Substitutions in a minibinder against YigI

The target is the bacterial medium/long-chain acyl-CoA thioesterase YigI.

Target sequence: MTPRDLGAAREKLIALFNSAPIIQSFGMKLSYDEAGRALVRLPFNPNFDHAFHQIHGGVMATMLDTAGWFTAAPHFDNWIATVEFQTRLLEPVEKVDLVAAGRIVRLGKRIAVCEMEVRTAAEKLIALGAGTFTATSVPAKW

Starting binder sequence: SEKFKKMSQMQLVGPAMQILRLMRDSPDYDKNIDDVDEYYDEGDNEAMIKLIERLAKEAGIDVPN

Computed backbone of the complex, before any changes:
Amino acid sequence: MTPRDLGAAREKLIALFNSAPIIQSFGMKLSYDEAGRALVRLPFNPNFDHAFHQIHGGVMATMLDTAGWFTAAPHFDNWIATVEFQTRLLEPVEKVDLVAAGRIVRLGKRIAVCEMEVRTAAEKLIALGAGTFTATSVPAKW
Amino acid sequence: SEKFKKMSQMQLVGPAMQILRLMRDSPDYDKNIDDVDEYYDEGDNEAMIKLIERLAKEAGIDVPN
């Protein structure tokens, strides 16, 4: 059996990311660092503010889930699903670009446990997450 | 729990991992994650439910009926 080519999988996952309607609606951009962590950048958009003009907490939750999912996905031959994830909002933020990053804490045959964080472009930590991602029965396209 | 018996194999992973997250300093943490992975892969829901119930008891958490 040929070892999985993570670089090729990550390139296909970037293309999949660009095709997803929620990604296009948010304006998020996906890349991977040298350690294989997914980096999800979100430019500031005032349409994502809550009524008191800070960035809505649901935006951070979306970024955490996305960063965890795309960090885990290259390692599986099947489509993965988020089973659960925790969100901790640490700091209110406004008028700033955000970056989420994921990392694998433990990788099994069928599950990945990831930790995720959101930082401002100035690298201030504003949110933390932890989540579980599982391989489904649906073959991957990456 | 009777509620867990109605859950699919994927649905059971959530409770297991949520309880384990509370116990990440346990010496058995890594082994328990490996067991979750194995029971999910095998579709062994009975083993998974027993694991959830044991972990809940160790953590002092009531499981739903």
């Amino acid at each position: 059996m040929t070892p999985r080519d993570l670089g090729a999988a990550r390139e296909k996952l970037i293309a999949l990311f660009n095709s997803a309607p929620i990604i296009q609606s948010f304006g998020m951009k996906l890349s991977y660092d040298e350690a294989g962590r997914a980096l999800v950048r979100l430019p500031f958009n005032p349409n994502f503010d809550h009524a008191f003009h800070q960035i809505h907490g649901g935006v951070m939750a979306t970024m955490l889930d996305t960063a965890g999912w795309f960090t885990a996905a290259p390692h599986f031959d099947n489509w993965i699903a988020t089973v659960e994830f925790q969100t901790r909002l640490l700091e209110p933020v406004e008028k700033v670009d955000l970056v989420a990053a994921g990392r694998i804490v433990r990788l099994g045959k069928r599950i990945a446990v990831c930790e995720m964080e959101v930082r401002t472009a100035a690298e201030k930590l504003i949110a933390l997450g932890a989540g579980t991602f599982t391989a489904t029965s649906v073959p991957a396209k990456w | 729990s009777e509620k867990f018996k109605k859950m699919s194999q994927m649905q059971l992973v959530g409770p297991a991992m949520q309880i384990l997250r509370l116990m990440r300093d346990s010496p058995d943490y890594d082994k328990n994650i490996d067991d979750v992975d194995e029971y999910y892969d095998e579709g062994d829901n009975e083993a998974m439910i027993k694991l959830i119930e044991r972990l809940a008891k160790e953590a002092g958490i009531d499981v739903p009926n």

All complexes here are computer models, so every binding outcome is a prediction rather than a measurement.

The first mutant combines M17R and D30Y. M17, in the binder's second helix, packs against target T132, while D30, in its third, forms a salt bridge with target R106. Predicted binding is far weaker, and the starting design stays. The mutant has no reliable placement on the target, so the cause is unclear, though a charge at 17 or a bulky ring at 30 may fit poorly.

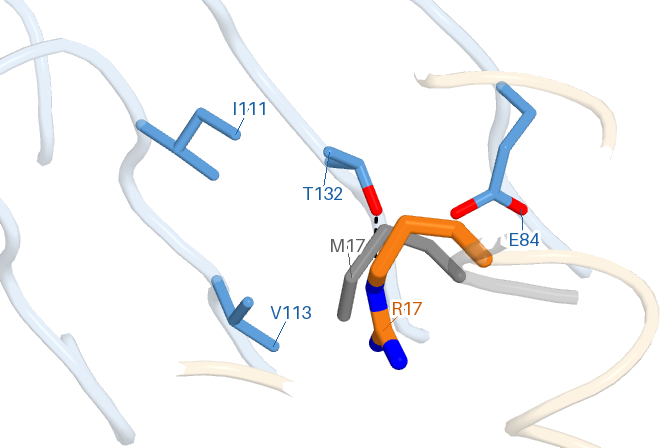
M17R near target E84, I111, V113 and T132, with the old side chain gray, the new one orange and target residues blue. These views use one predicted model apiece and draw its polar contacts as dashes; the discussion ignores those that don't recur across predictions.

The next mutant pairs D30A with Y40L. Besides D30's salt bridge, this alters a third-helix tyrosine that rests on target R110 and T134 and hydrogen-bonds to the backbone of A135. The modelled interface improves, making this the best design so far. A30 still touches target R106, and L40 keeps only R110. Binder D37 gains contact with R110, and binder M10 shifts from target T136 to T134. Smaller side chains may let the helices settle better, but neither substitution can be credited alone.

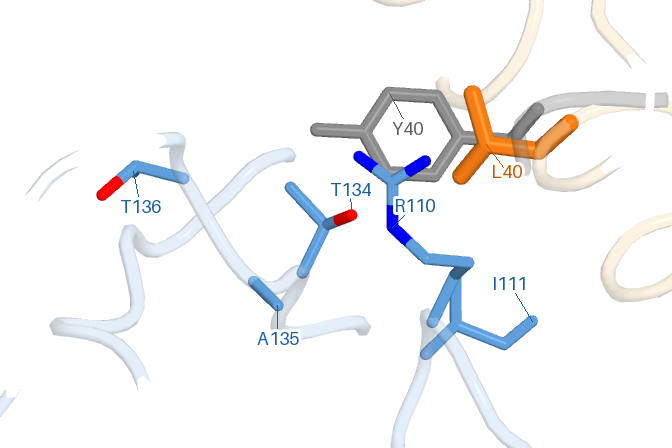
Y40L beside target R110, I111, T134, A135 and T136.

D34R and D37E change two acids on the third helix. D34 pairs with target R106, and D37 nestles against the target's G108–I111 turn, hydrogen-bonding to its backbone. Predicted binding weakens, and both are dropped. E37 keeps the backbone bonds and reaches R106, but R34 puts a positive charge beside that arginine, and binder M17 and I33 lose target V113. Charge repulsion is a plausible cause, although the longer glutamate could also displace the helix.

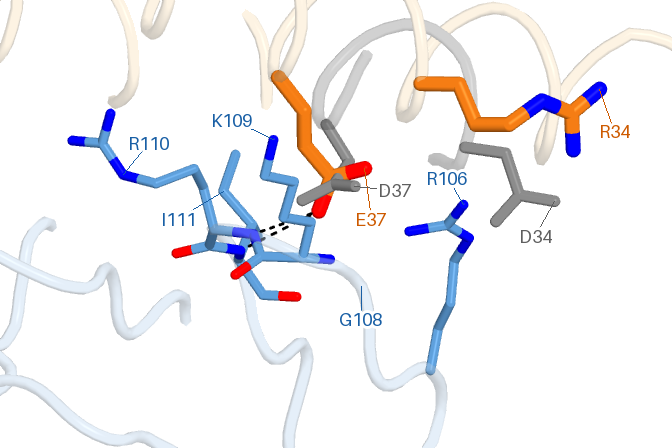
D37E and D34R with target R106, G108, K109, R110 and I111.

V13W and I33F enlarge two hydrophobic residues: V13, in the second helix, contacts target V83, and I33, in the third, contacts target R106 and V113. The modelled interface deteriorates sharply, and the pair is discarded. No dependable bound arrangement emerges, perhaps because the rings cannot both fit against the target's strands.

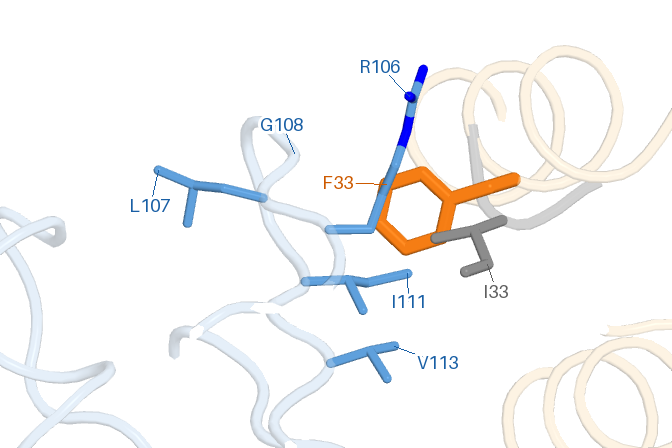
I33F near target R106, L107, G108, I111 and V113.

Y29W replaces a third-helix tyrosine that only grazes target V105 and V113. Predicted binding is stronger, and this mutant becomes the best design so far. W29 packs against both valines and target R106. The larger indole ring probably covers a nonpolar patch that tyrosine could hardly reach.

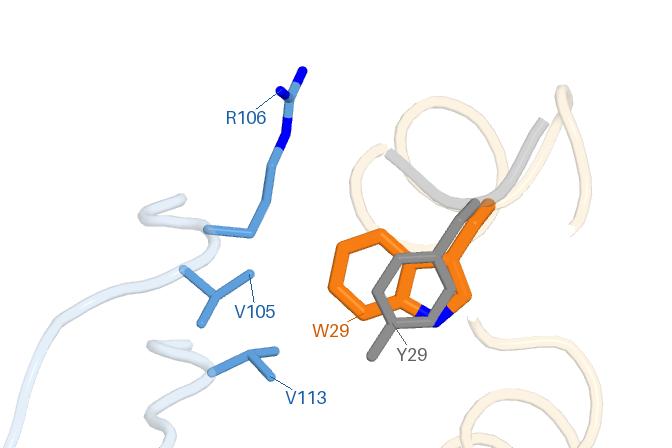
Y29W with target V105, R106 and V113.

I33F now appears alone, replacing the isoleucine that lies against target R106 and V113. The modelled interface deteriorates, so I33 stays. F33 adds contacts with target L107, G108 and I111, but binder M17 loses target V113, R21 loses Q86, and W29 loses V105. The ring seems to gain its local contacts at the expense of packing elsewhere.

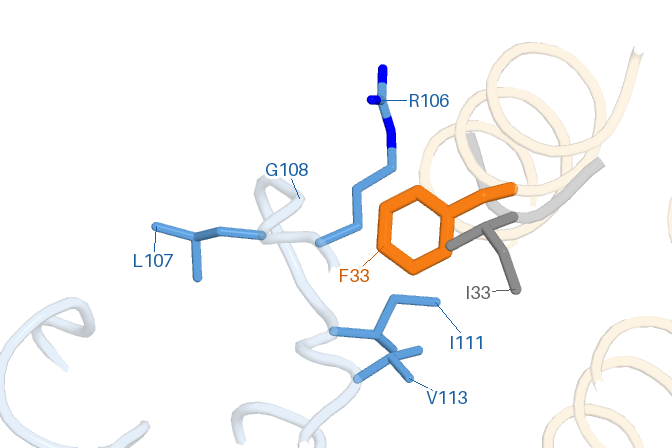
I33F among target R106, L107, G108, I111 and V113.

V13N is combined with L40Y, changing the valine on target V83 and the leucine on target R110. Predicted binding falls steeply, and neither is kept. N13 still touches V83, and Y40 recovers the original contacts with target T134 and the A135 backbone. Those evidently cannot offset the cost, which may come from placing a polar amide against a hydrophobic valine.

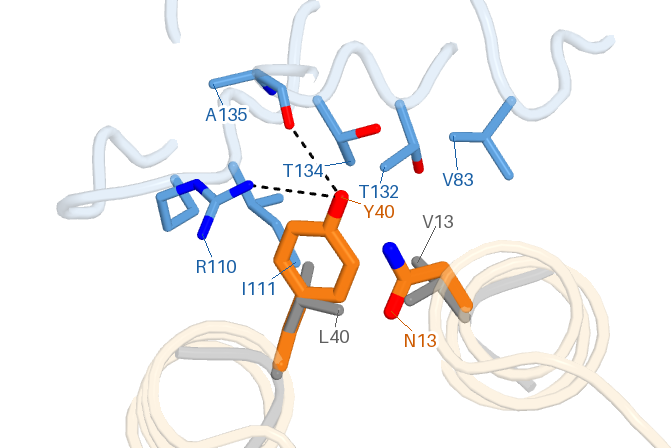
L40Y and V13N with target V83, R110, I111, T132, T134 and A135.

V13N by itself changes only the side chain facing target V83. Again predicted binding is much weaker, and V13 remains. The model cannot place this mutant with confidence. The substitution is thus damaging on its own, probably because asparagine gives up nonpolar packing and finds no hydrogen-bond partner in return.

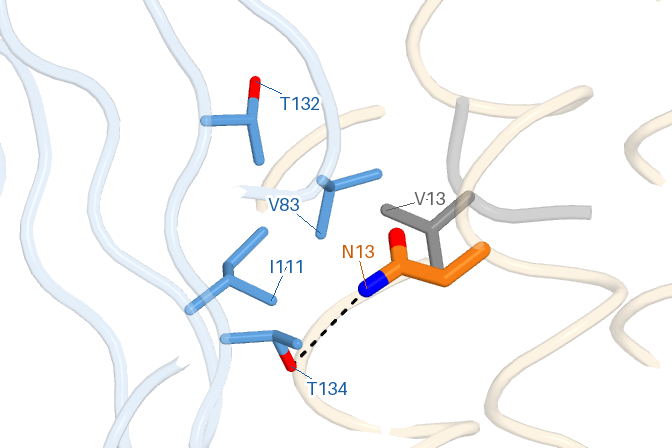
V13N near target V83, I111, T132 and T134.

Another mutant joins V13N to I33F, altering the contacts with target V83 and with R106 and V113. The modelled interface deteriorates badly, and the mutant is set aside. N13 has no stable partner. F33 spreads across the target's turn as before, while binder M17, R21 and A30 each lose a contact, though R21 gains packing on target E84. The ring apparently cannot compensate for losing the valine.

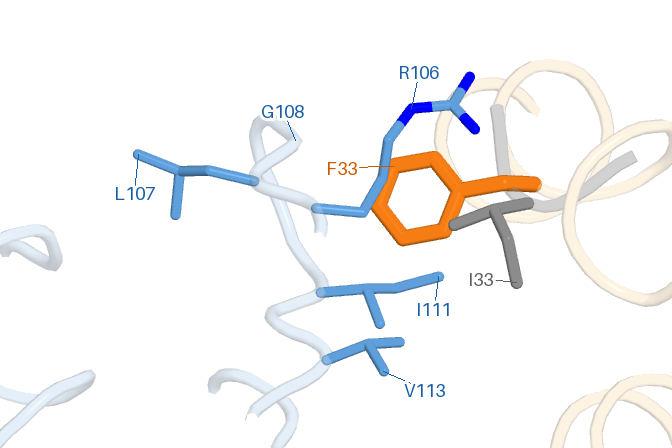
I33F alongside target R106, L107, G108, I111 and V113.

E2K accompanies I33F in the next mutant. E2, in the first helix, has no lasting target contact, whereas I33 meets target R106 and V113. Predicted binding is essentially unchanged, so the best design so far stands. K2 also stays clear of the target, and F33 makes its familiar contacts. Binder V13 and L40 gain target I111, while M17 and R21 lose packing and R24 loses its salt bridge to target E115. The contacts do not clearly explain why this pair fares better than I33F alone.

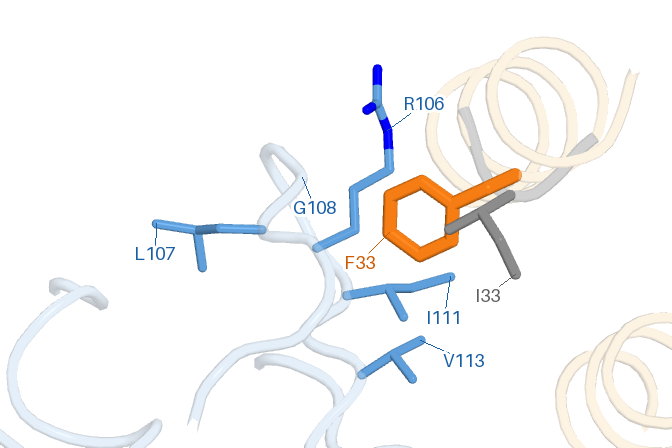
I33F next to target R106, L107, G108, I111 and V113.

M17F and A30I alter the methionine lying across target V113 and T132 and the alanine against target R106. The result is far weaker predicted binding, and both are rejected. No trustworthy docked structure results. A rigid ring may not follow the surface as methionine does, or isoleucine may crowd R106.

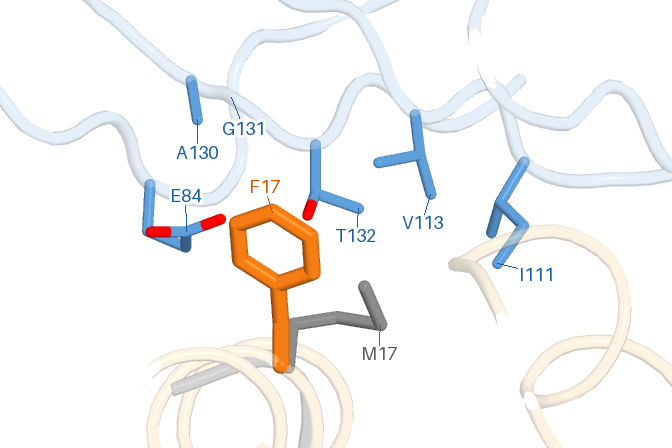
M17F, overlaid on the earlier design's pose, with target E84, I111, V113, A130, G131 and T132.

P15V and I33V replace a second-helix proline with no steady target contact and the isoleucine on target R106 and V113. The modelled interface improves, and both pass into the best design so far. V15 stays off the target, V33 touches only R106, and binder V36 loses target I111, so added contact is not the explanation. Removing proline may steady the helix, or a smaller residue at 33 may ease the fit; the two effects are not separated.

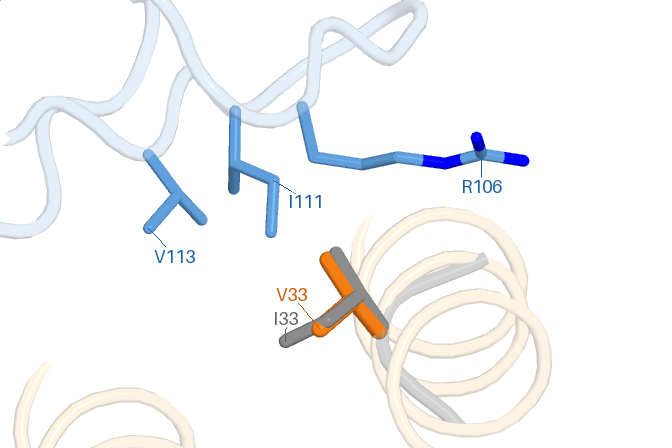
I33V with target R106, I111 and V113.

R21Y and R24Q remove two binder arginines. R21, in the second helix, forms a salt bridge with target E84 and packs on Q86 and A130. R24, in the following loop, pairs with target E115 while lying near the positive R103. Predicted binding drops greatly, and the arginines stay. Y21 preserves the packing, but Q24 scarcely reaches E115. The loss of both salt bridges is the likely cause.

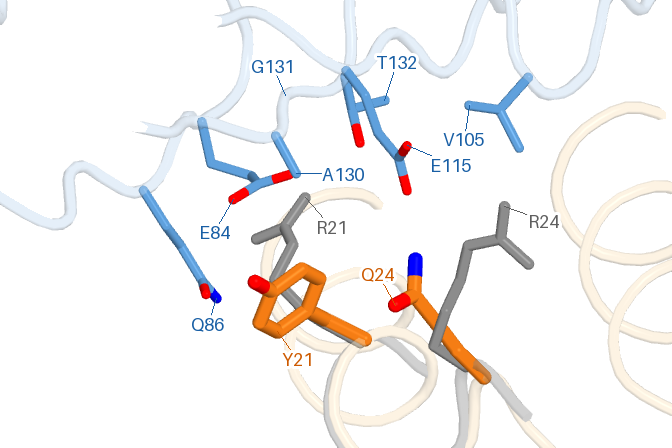
R21Y and R24Q with target E84, Q86, V105, E115, A130, G131 and T132.

G14K and R24F change a second-helix glycine that just brushes target V83 and E84, and the arginine paired with target E115. The modelled interface deteriorates markedly, so neither is retained. K14 packs on E84 without forming a salt bridge, and F24 finds no steady partner. Binder R21 gains a backbone hydrogen bond to target A130, but M17 and Q18 lose packing. The missing charge pair and crowding at 14 could both contribute.

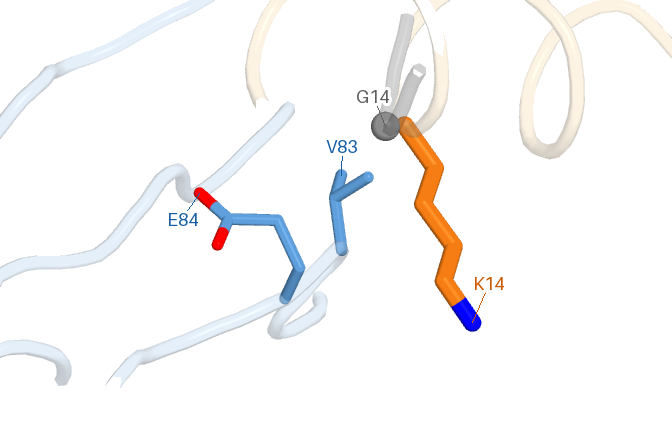
G14K beside target V83 and E84.

Q18N shortens a second-helix glutamine resting on target E84, and R24Y replaces the partner of target E115. Predicted binding is much weaker, and both are left behind. N18 and Y24 hardly touch those glutamates. Every mutant lacking R24 has fared very poorly, which suggests its salt bridge matters, although each also carries another substitution.

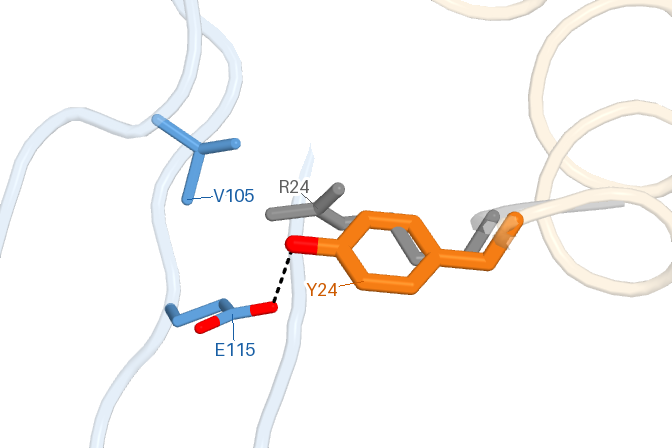
R24Y near target V105 and E115.

G14M and L40K replace the glycine near target V83 and E84 and the leucine on target R110. The modelled interface deteriorates, leaving the best design so far unchanged. M14 packs on V83 and E84, K40 touches R110 and T134, and binder V36 regains target I111, but binder V13 loses V83. Methionine may displace that valine, and lysine may be unwelcome beside a positive arginine.

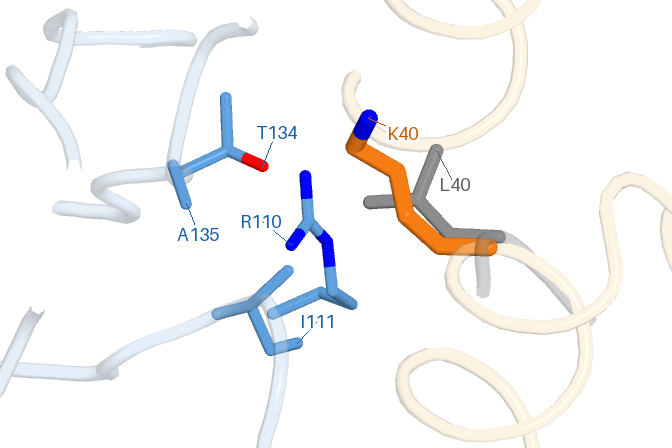
L40K with target R110, I111, T134 and A135.

The best design overall carries P15V, Y29W, D30A, I33V and Y40L. Its predicted binding is far stronger than the starting design's, and its interface is modelled with confidence.

Final binder sequence: SEKFKKMSQMQLVGVAMQILRLMRDSPDWAKNVDDVDEYLDEGDNEAMIKLIERLAKEAGIDVPN

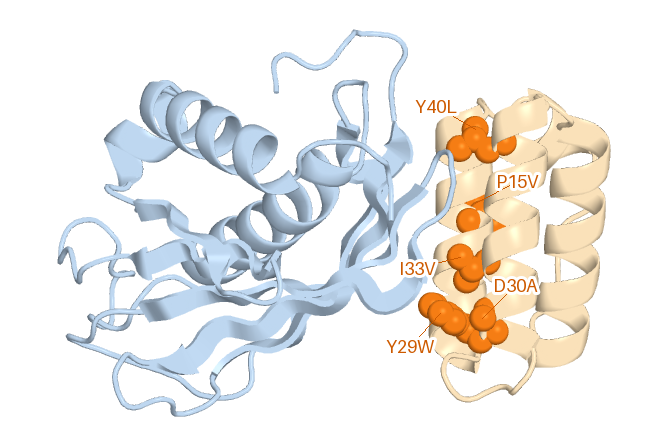
The final complex, with the target pale blue, the binder pale orange and side chains that differ from the start as orange spheres.

Against YigI, the predictions favor nonpolar packing on the target's strands, bordered by complementary charges. On the binder's second helix, that means a compact hydrophobic residue at 13, joining M10 on target V83, and a flexible methionine at 17 over target V113 and T132. Q18 and R21 meet target E84, and R24, in the loop, pairs with target E115.

On the third helix, the clearest predicted gain comes from tryptophan at 29, covering target V105, R106 and V113. Small residues at 30 and 33 and leucine at 40 belong to the favored combination, though their separate contributions are unknown. The acids D34 and D41 match target R106, K109 and R110, while D37 holds the backbone of the target's turn.

The predictions argue most directly against asparagine at 13, and show no benefit from phenylalanine at 33 despite its extra contacts. Less certainly, since the evidence comes from paired substitutions, they discourage bulk at 13, 14 and 30, arginine or a ring at 17, positive charge at 34 or 40, and removing the arginines at 21 and 24.